# Fitting an antibody to a basic, polar face of a DUF1413 protein

Lysine, arginine and small polar side chains are comfortable in water, so a binder that covers them has to replace the interactions they give up. That was the problem on this largely helical face of a DUF1413 domain-containing protein from Bacillota, where such residues lay among a few hydrophobic ones. The binder was an antibody Fv.

Target sequence: MIITSETSLSDLFEIAIKATKDLSPNEEFIVKDLFRGFEWNRIPKGNRTKLGSQFFTYVNSNKCENIIALGKTAQNQQRYKSTI

Starting Fv: VH: QITLKESGPTLVKPTQTLTLTCSFSGFSLSTDDVAVGWIRQPPGKALEWLALIYGDDEKDHTTSLKTRLTISKDTSKNQVVLTMTNMDPVDTATYYCARIETSDGYPQLGFDIWGQGTTVTVSS VL: ELVLTQPPSVSAAPGQKVTISCSGSSSNIENLLLSWYQQLPGTAPKLLIYDNNQRPSGIPDRFSGSKSGTSATLGITGLQTGDEADYYCGTFDFTSDDRVFGGGTELTVL

The two are predicted to dock like this:
Amino acid sequence: MIITSETSLSDLFEIAIKATKDLSPNEEFIVKDLFRGFEWNRIPKGNRTKLGSQFFTYVNSNKCENIIALGKTAQNQQRYKSTI
Amino acid sequence: QITLKESGPTLVKPTQTLTLTCSFSGFSLSTDDVAVGWIRQPPGKALEWLALIYGDDEKDHTTSLKTRLTISKDTSKNQVVLTMTNMDPVDTATYYCARIETSDGYPQLGFDIWGQGTTVTVSS
Amino acid sequence: ELVLTQPPSVSAAPGQKVTISCSGSSSNIENLLLSWYQQLPGTAPKLLIYDNNQRPSGIPDRFSGSKSGTSATLGITGLQTGDEADYYCGTFDFTSDDRVFGGGTELTVL
């Protein structure tokens, strides 16, 4: 799927979830890392922040058992870690 | 110091279009990771979010009023404008503009800075 | 569509602790990020809590937020007469792209 400025939040979320399956055990990341740099730059700012919120709530849900939320960076960036 | 202030008519007639301006200082929609939105509160009732605009001109509108709402910005003037069509007496409320801090790819924070509000009465 | 439900009113004596609940409709708020706002009489709302339990700079630690299961809770300890206000919870509903506020809770300090 080609990411454009018109790609829906639900599609972006599914892309992000799919990308997490390629993580190595104990790999740390931020949501931006789940996209190629040029793909991320295509995402409107509003959808980047909404995606960040949606991903955070997913990770803290009972549906996500292989990713944990770490603390935030000094720049207020939410960090995550793959547990498997 | 960060401030926001609402301005516009205090009285409109049913069916008229309301235009409200939020003038802000101490931040920039073009350079800061923020968005500006509108929330209303009918007398004695709860807060109701209306719309939000980001620095890249992306916009969100509450679903129930989407066809009546337009939000726009003038970054050179540090202003955000809300337009609401077909006003009705039930739209009588205090209207607030407020700021959300955003972060690139991270959870949105709450509305952290609010204007004082402007009261709009819709009456014949 | 998401509805946030709060008790219409709560009361307690000065110096006491009070809690205000916020629960979602059929949706589990356990997956949402809750904020809390204080609205003193005649004033605009003020952000007290974001991200379920974080305080903005300048908010004293006697204000606290928590979320457990199907509800979120605002806690206020060392209650002061200046805390008499309406309190609103709020969140972002990803399915509708709406920001939603609860119905509000009137706190009376007796």

All structures and effects described here came from computational prediction, and none was measured. Numbering runs sequentially along each chain, without an antibody scheme. Binder residues are marked heavy or light, and all others belong to the target. Each variant was built on the incumbent, the best design up to that point.

## CDR-H1 and CDR-H2 beside Lys45 and Lys50

The first variant put glutamate in place of heavy Asp60, a CDR-H2 residue that formed a salt bridge with target Lys50. The edit was predicted to be harmless but no help, and it was not kept. Glutamate made the same bridge, and light Phe94 gained contact with that lysine. The flexible lysine could probably meet an acid of either length.

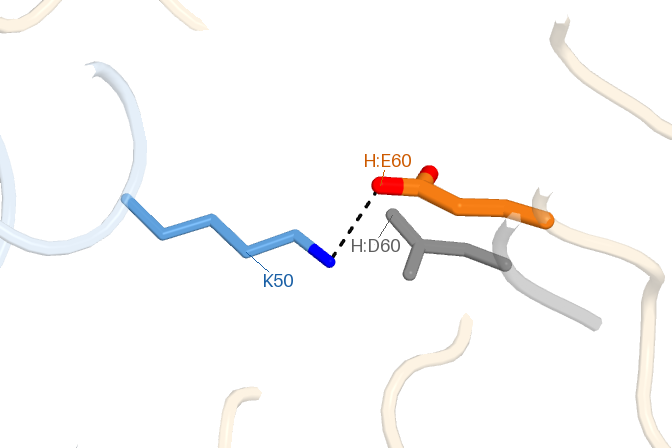
Glutamate in place of heavy Asp60 near target Lys50, with the old side chain in gray, the new one in orange and the target in blue. Here and below, any dashes link polar atoms that lie close in one sampled model; the text follows the consensus of the predictions, so the two can differ.

Next came asparagine in place of heavy Asp32, in CDR-H1, which only grazed Lys45. Predicted binding was essentially unchanged, and the starting design stayed. The asparagine had no consistent partner, suggesting that the charge at this peripheral position had contributed little.

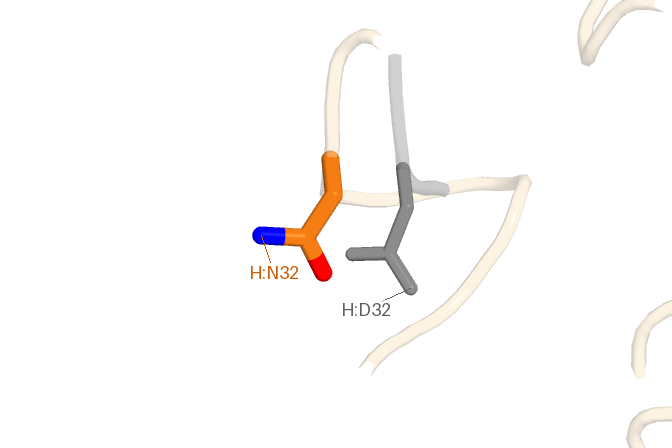
Asparagine in place of heavy Asp32, with no target residue near enough to draw.

Serine in place of heavy Glu58 shortened a CDR-H2 side chain that had rested against Pro44. This variant was a better predicted binder and became the incumbent. The serine formed a hydrogen bond with the backbone of Gly46. A small hydroxyl may have suited this spot near the start of a helix better than a long carboxylate with no salt bridge to pay for its desolvation.

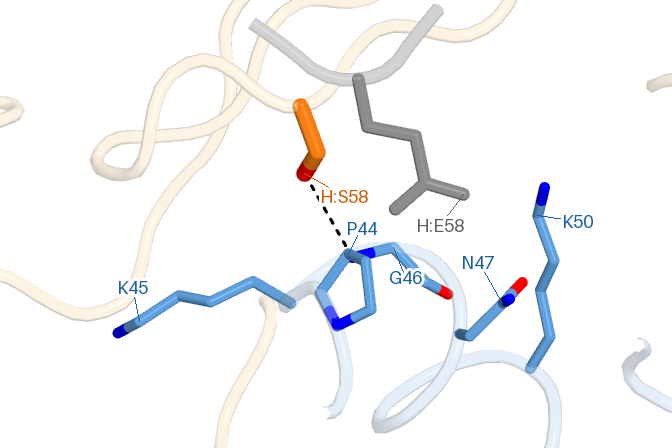
Serine in place of heavy Glu58, with target Pro44, Lys45, Gly46, Asn47 and Lys50.

## CDR-L1 and CDR-H3 along the helix and strands

In CDR-L1, phenylalanine went in place of light Leu32, which had made only marginal contact with Thr57. The edit was predicted to be helpful and was carried forward. The ring lay against Leu9 and Gln54, and the backbone of neighbouring light Leu33 gained a hydrogen bond to Ser53. Covering the hydrophobic Leu9 plausibly helped to outweigh the losses: the hydrogen bonds from heavy Ser58 to Gly46 and from the light Asn31 backbone to Thr57, and the contact of light Phe94 with Gln54.

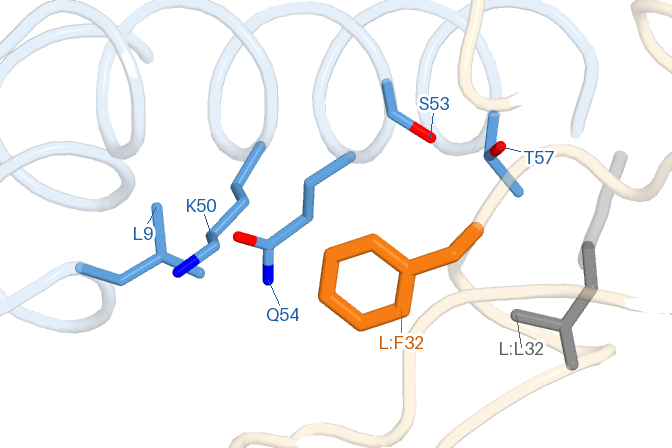
Phenylalanine in place of light Leu32, with target Leu9, Lys50, Ser53, Gln54 and Thr57.

Glutamine in place of heavy Tyr106 removed a CDR-H3 ring that hydrogen-bonded to Lys72 and leaned on Lys72, Gln77 and Gln78. The variant was neither a better nor a poorer predicted binder, so tyrosine stayed. The glutamine still touched Gln77 and Gln78 and bonded to the backbone of the latter, while heavy Pro107 lost contact with Gly52. One set of polar interactions seemed to stand in for another.

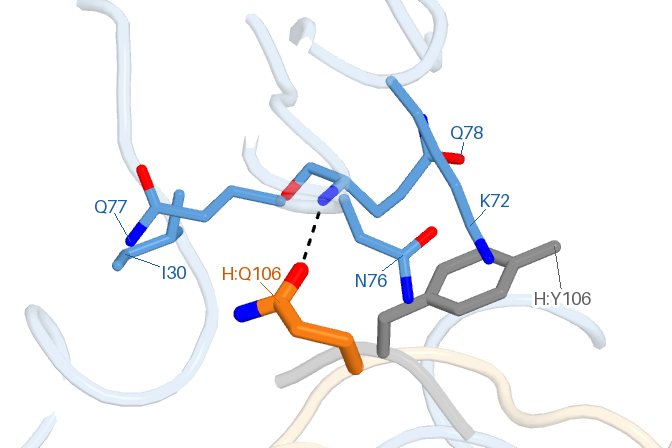
Glutamine in place of heavy Tyr106, with target Ile30, Lys72, Asn76, Gln77 and Gln78.

Alanine in place of light Phe32 reduced the side chain lying on Leu9 and Gln54 to a methyl group. This was a far poorer predicted binder and was dropped. Alanine held no lasting contact, and the bond from light Leu33 to Ser53 disappeared, as did a salt bridge from light Asp97 to Lys50. Gains elsewhere, including a bridge from heavy Asp104 to Lys45, did not compensate. The ring had probably helped to seat the light chain as well as supplying its own contacts.

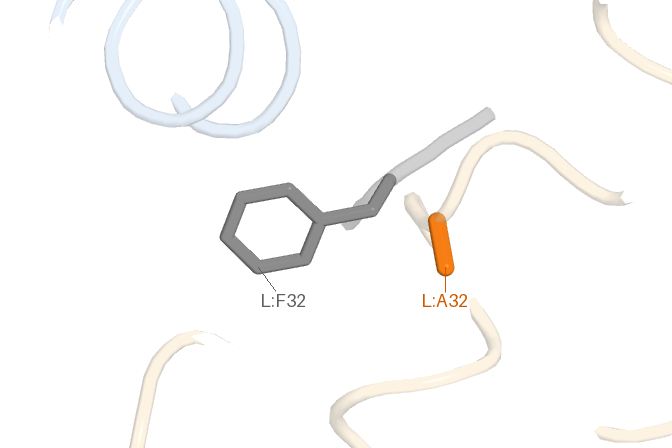
Alanine in place of light Phe32, with the old binder laid onto the new pose and no target residue near enough to draw.

## The heavy loops against the basic patch

The next variant combined two CDR-H2 edits: aspartate in place of heavy Gly55, which had no regular target contact, and glutamate in place of heavy Asp60, the partner of Lys50. Together they were predicted to be helpful, and both entered the incumbent. Heavy Asp55 formed a new salt bridge with Lys45 and heavy Glu60 kept the one with Lys50, although heavy Tyr106 let go of Gln77. The added charge pair was a reasonable explanation, since the glutamate alone had changed little earlier. The aspartate was never tried alone, however, so the credit belonged to the pair.

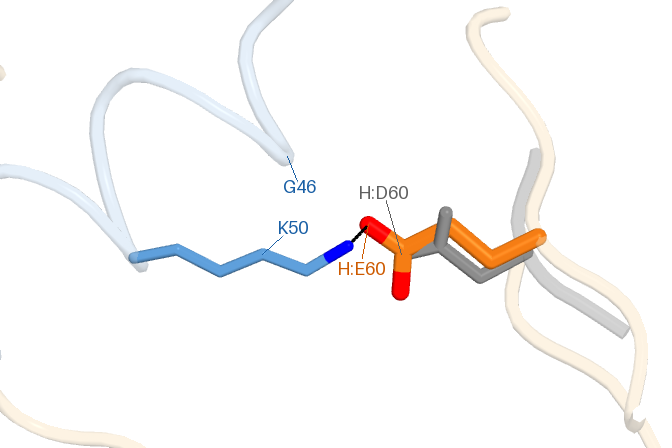
Glutamate in place of heavy Asp60, with target Gly46 and Lys50.

Aspartate in place of heavy Gly105 added an acid to CDR-H3, where the glycine had brushed Trp40, Arg48 and Gly52. The predicted effect was neutral, and the incumbent stood. The aspartate touched Val31 and Trp40 and hydrogen-bonded to the Val31 backbone, but found no salt bridge. Light Arg99 also came close to the like-charged Lys50. That repulsion, or the cost of desolvating the acid, may have cancelled the new contacts.

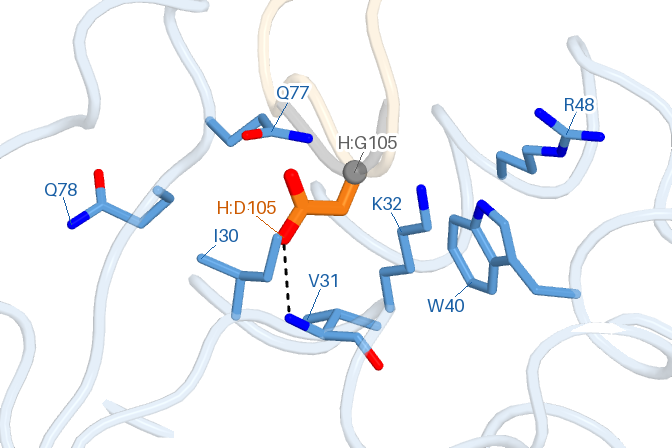
Aspartate in place of heavy Gly105, with target residues including Val31, Lys32, Trp40 and Arg48.

Tyrosine in place of heavy Glu60 was then paired with glutamine in place of light Asn31. The glutamate had bridged to Lys50, while the asparagine had skimmed Ser53, Gln54 and Thr57. The combination was predicted to be very harmful and was discarded. The tyrosine settled on Gly46 and hydrogen-bonded to Gly46 and Asn47, and the glutamine's backbone bonded to Thr57. However, the glutamate's salt bridge was gone, light Phe32 came off Leu9 and Gln54, and light Leu33 lost its bond to Ser53. The missing charge, the disturbed CDR-L1 or both could have been responsible.

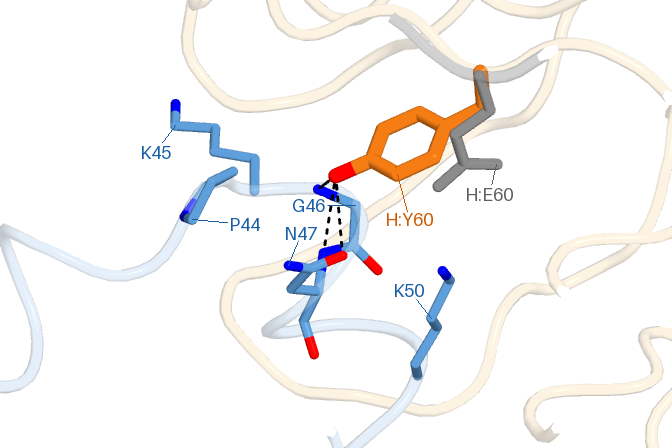
Tyrosine in place of heavy Glu60, with target Pro44, Lys45, Gly46, Asn47 and Lys50.

## The light chain around Leu9

Tyrosine in place of light Phe32 added a hydroxyl to the ring that contacted Leu9 and Gln54. The result was a poorer predicted binder, so phenylalanine was retained. The tyrosine lay against Lys50 and Ser53 and made its own hydrogen bond to Ser53, while light Leu33 lost its bond to that serine. The hydroxyl may have favored polar surroundings and drawn the ring away from Leu9.

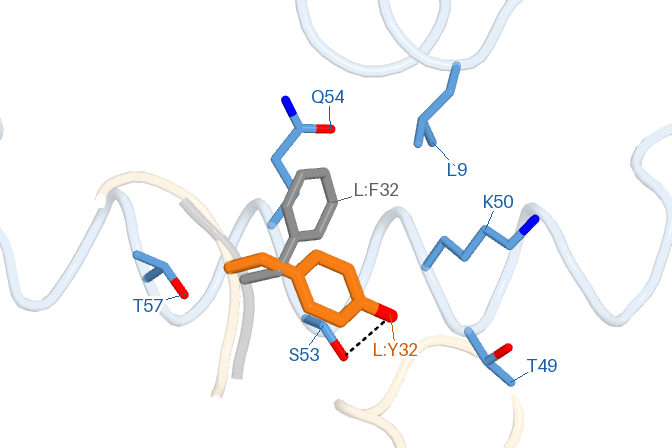
Tyrosine in place of light Phe32, with target Leu9, Thr49, Lys50, Ser53, Gln54 and Thr57.

Asparagine in place of light Phe94 took a ring out of CDR-L3, where by then it also rested on Leu9. The edit was predicted to be harmless, though it earned no place in the incumbent. The asparagine only just reached Leu9 and Ser10. This second ring was apparently dispensable, perhaps because light Phe32 still covered the leucine.

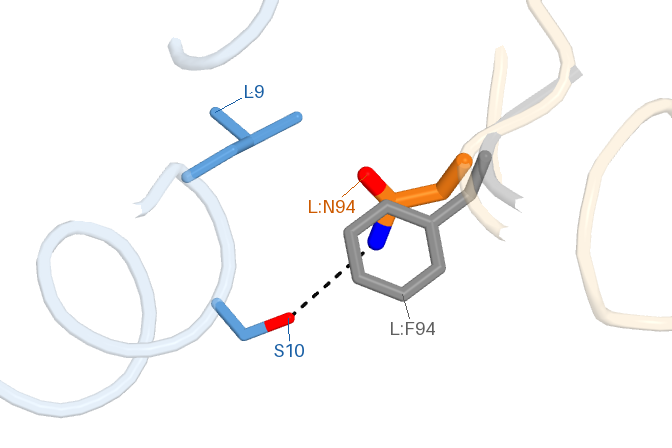
Asparagine in place of light Phe94, with target Leu9 and Ser10.

## Across CDR-H3 and CDR-L1

Phenylalanine in place of heavy Leu109 enlarged a CDR-H3 residue with no persistent target contact. Predicted binding stayed about level, and leucine was kept. The ring found no partner either, which probably explained the indifference, although heavy Ser103 picked up a hydrogen bond to the Gln75 backbone.

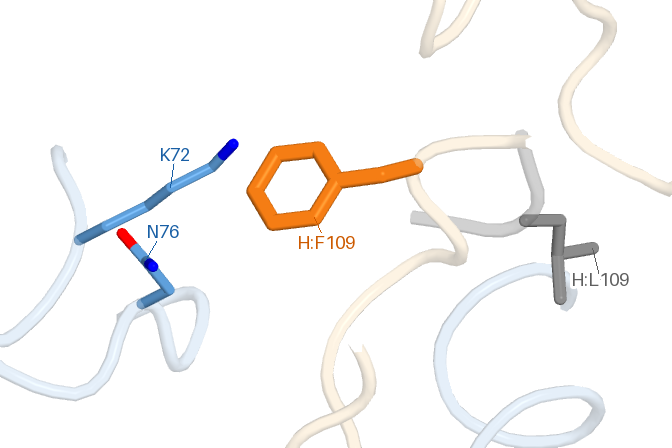
Phenylalanine in place of heavy Leu109, with the old binder laid onto the new pose and target Lys72 and Asn76 drawn.

Aspartate in place of heavy Gly105 returned alongside glycine in place of light Glu30. Both original residues had made only glancing contacts, the former with Trp40, Arg48 and Gly52 and the latter with Thr57. The variant was about as good a predicted binder as the incumbent, and neither edit was adopted. This time the aspartate bonded to the Lys32 backbone and touched Gln77, while light Gly30 stayed at the fringe of Thr57. The aspartate's change of partners suggested that it had no strongly preferred site.

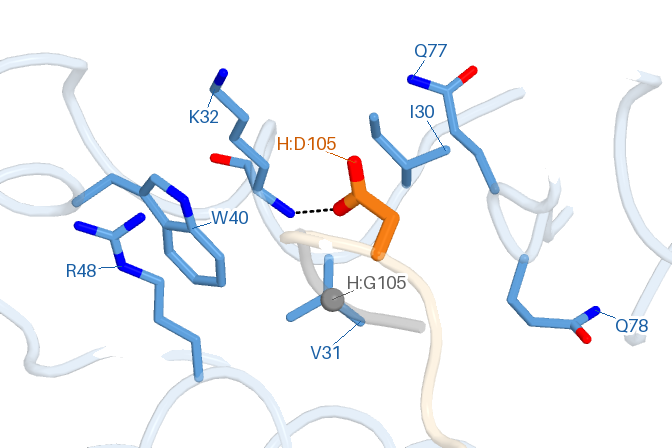
Aspartate in place of heavy Gly105, with target residues including Lys32, Trp40, Arg48 and Gln77.

Another pair put phenylalanine in place of heavy Tyr106, then resting on Lys72, and leucine in place of light Phe32, which lay on Leu9 and Gln54. This gave a much poorer predicted binder, and the incumbent remained. Heavy Phe106 contacted Asn76 and Gln77, light Leu32 scarcely reached Thr57, and the bond from light Leu33 to Ser53 was lost again. The earlier comparison of leucine with phenylalanine implicated the light chain edit, but the heavy chain edit could have added to the loss.

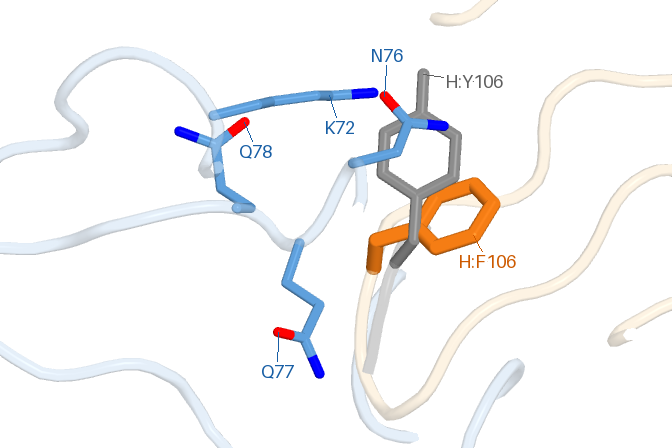
Phenylalanine in place of heavy Tyr106, with target Lys72, Asn76, Gln77 and Gln78.

Threonine in place of light Phe32 set a short, branched, polar side chain where the ring had met Leu9 and Gln54. The edit was predicted to be strongly harmful and was rejected. Threonine managed only a faint contact with Thr57, and light Leu33 no longer bonded to Ser53. Like alanine and leucine, it seemed to lack the reach and flat surface needed to span Leu9 and Gln54.

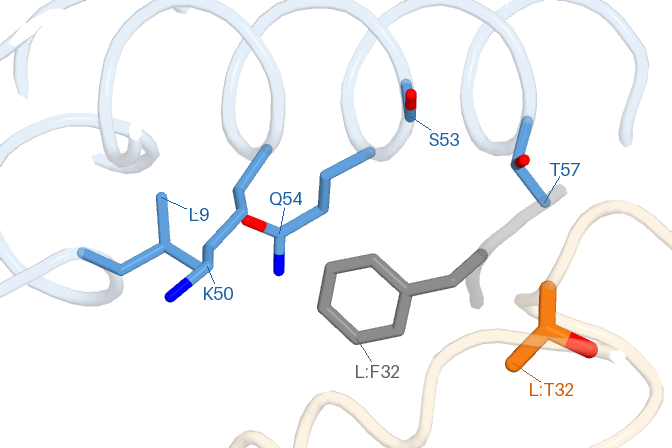
Threonine in place of light Phe32, with target Leu9, Lys50, Ser53, Gln54 and Thr57.

## The whole interface

The best design was the seventh variant, a far better predicted binder than the starting Fv. It carried aspartate in place of heavy Gly55, serine in place of heavy Glu58, glutamate in place of heavy Asp60 and phenylalanine in place of light Leu32.

Final Fv: VH: QITLKESGPTLVKPTQTLTLTCSFSGFSLSTDDVAVGWIRQPPGKALEWLALIYDDDSKEHTTSLKTRLTISKDTSKNQVVLTMTNMDPVDTATYYCARIETSDGYPQLGFDIWGQGTTVTVSS VL: ELVLTQPPSVSAAPGQKVTISCSGSSSNIENFLLSWYQQLPGTAPKLLIYDNNQRPSGIPDRFSGSKSGTSATLGITGLQTGDEADYYCGTFDFTSDDRVFGGGTELTVL

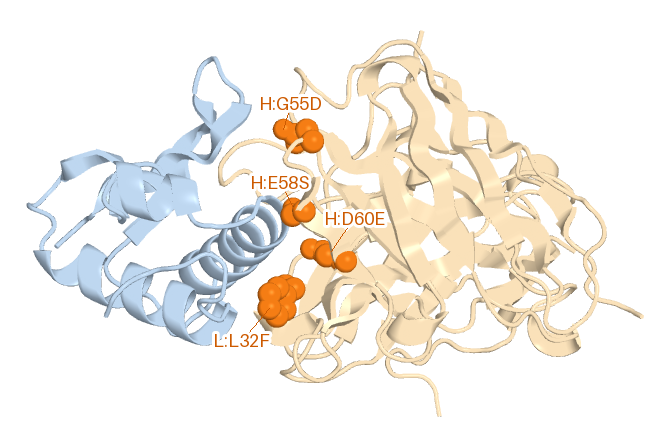
The final complex, with the target in pale blue, the binder in pale orange and the side chains that differ from the start as orange spheres.

Most clearly, the predictions favored phenylalanine at light position 32. Of the residues tried there, it alone lay across Leu9 and Gln54 and came with the backbone hydrogen bond from light Leu33 to Ser53. Smaller side chains fared worse, as did tyrosine, so a large, wholly nonpolar ring appeared to be the requirement.

The favored design also met the target's basic residues with acids. Heavy Asp33 and heavy Asp55 paired with Lys45, heavy Glu60 and light Asp97 with Lys50, and heavy Asp104 with Lys32 and Arg48, though most of these bridges were never tested individually. Either acid served at heavy position 60, whereas the variant with tyrosine there and a second edit fared badly. Placement seemed to matter more than net charge, since serine beat glutamate at heavy position 58 and an acid at heavy position 105 added nothing.

Heavy positions 32, 106 and 109 and light position 94 each tolerated the single edit tried, without gain. Overall, the predictions favored giving acids a basic partner, keeping heavy position 58 small and polar, and avoiding edits that removed light Phe32 or shifted it off Leu9 and Gln54.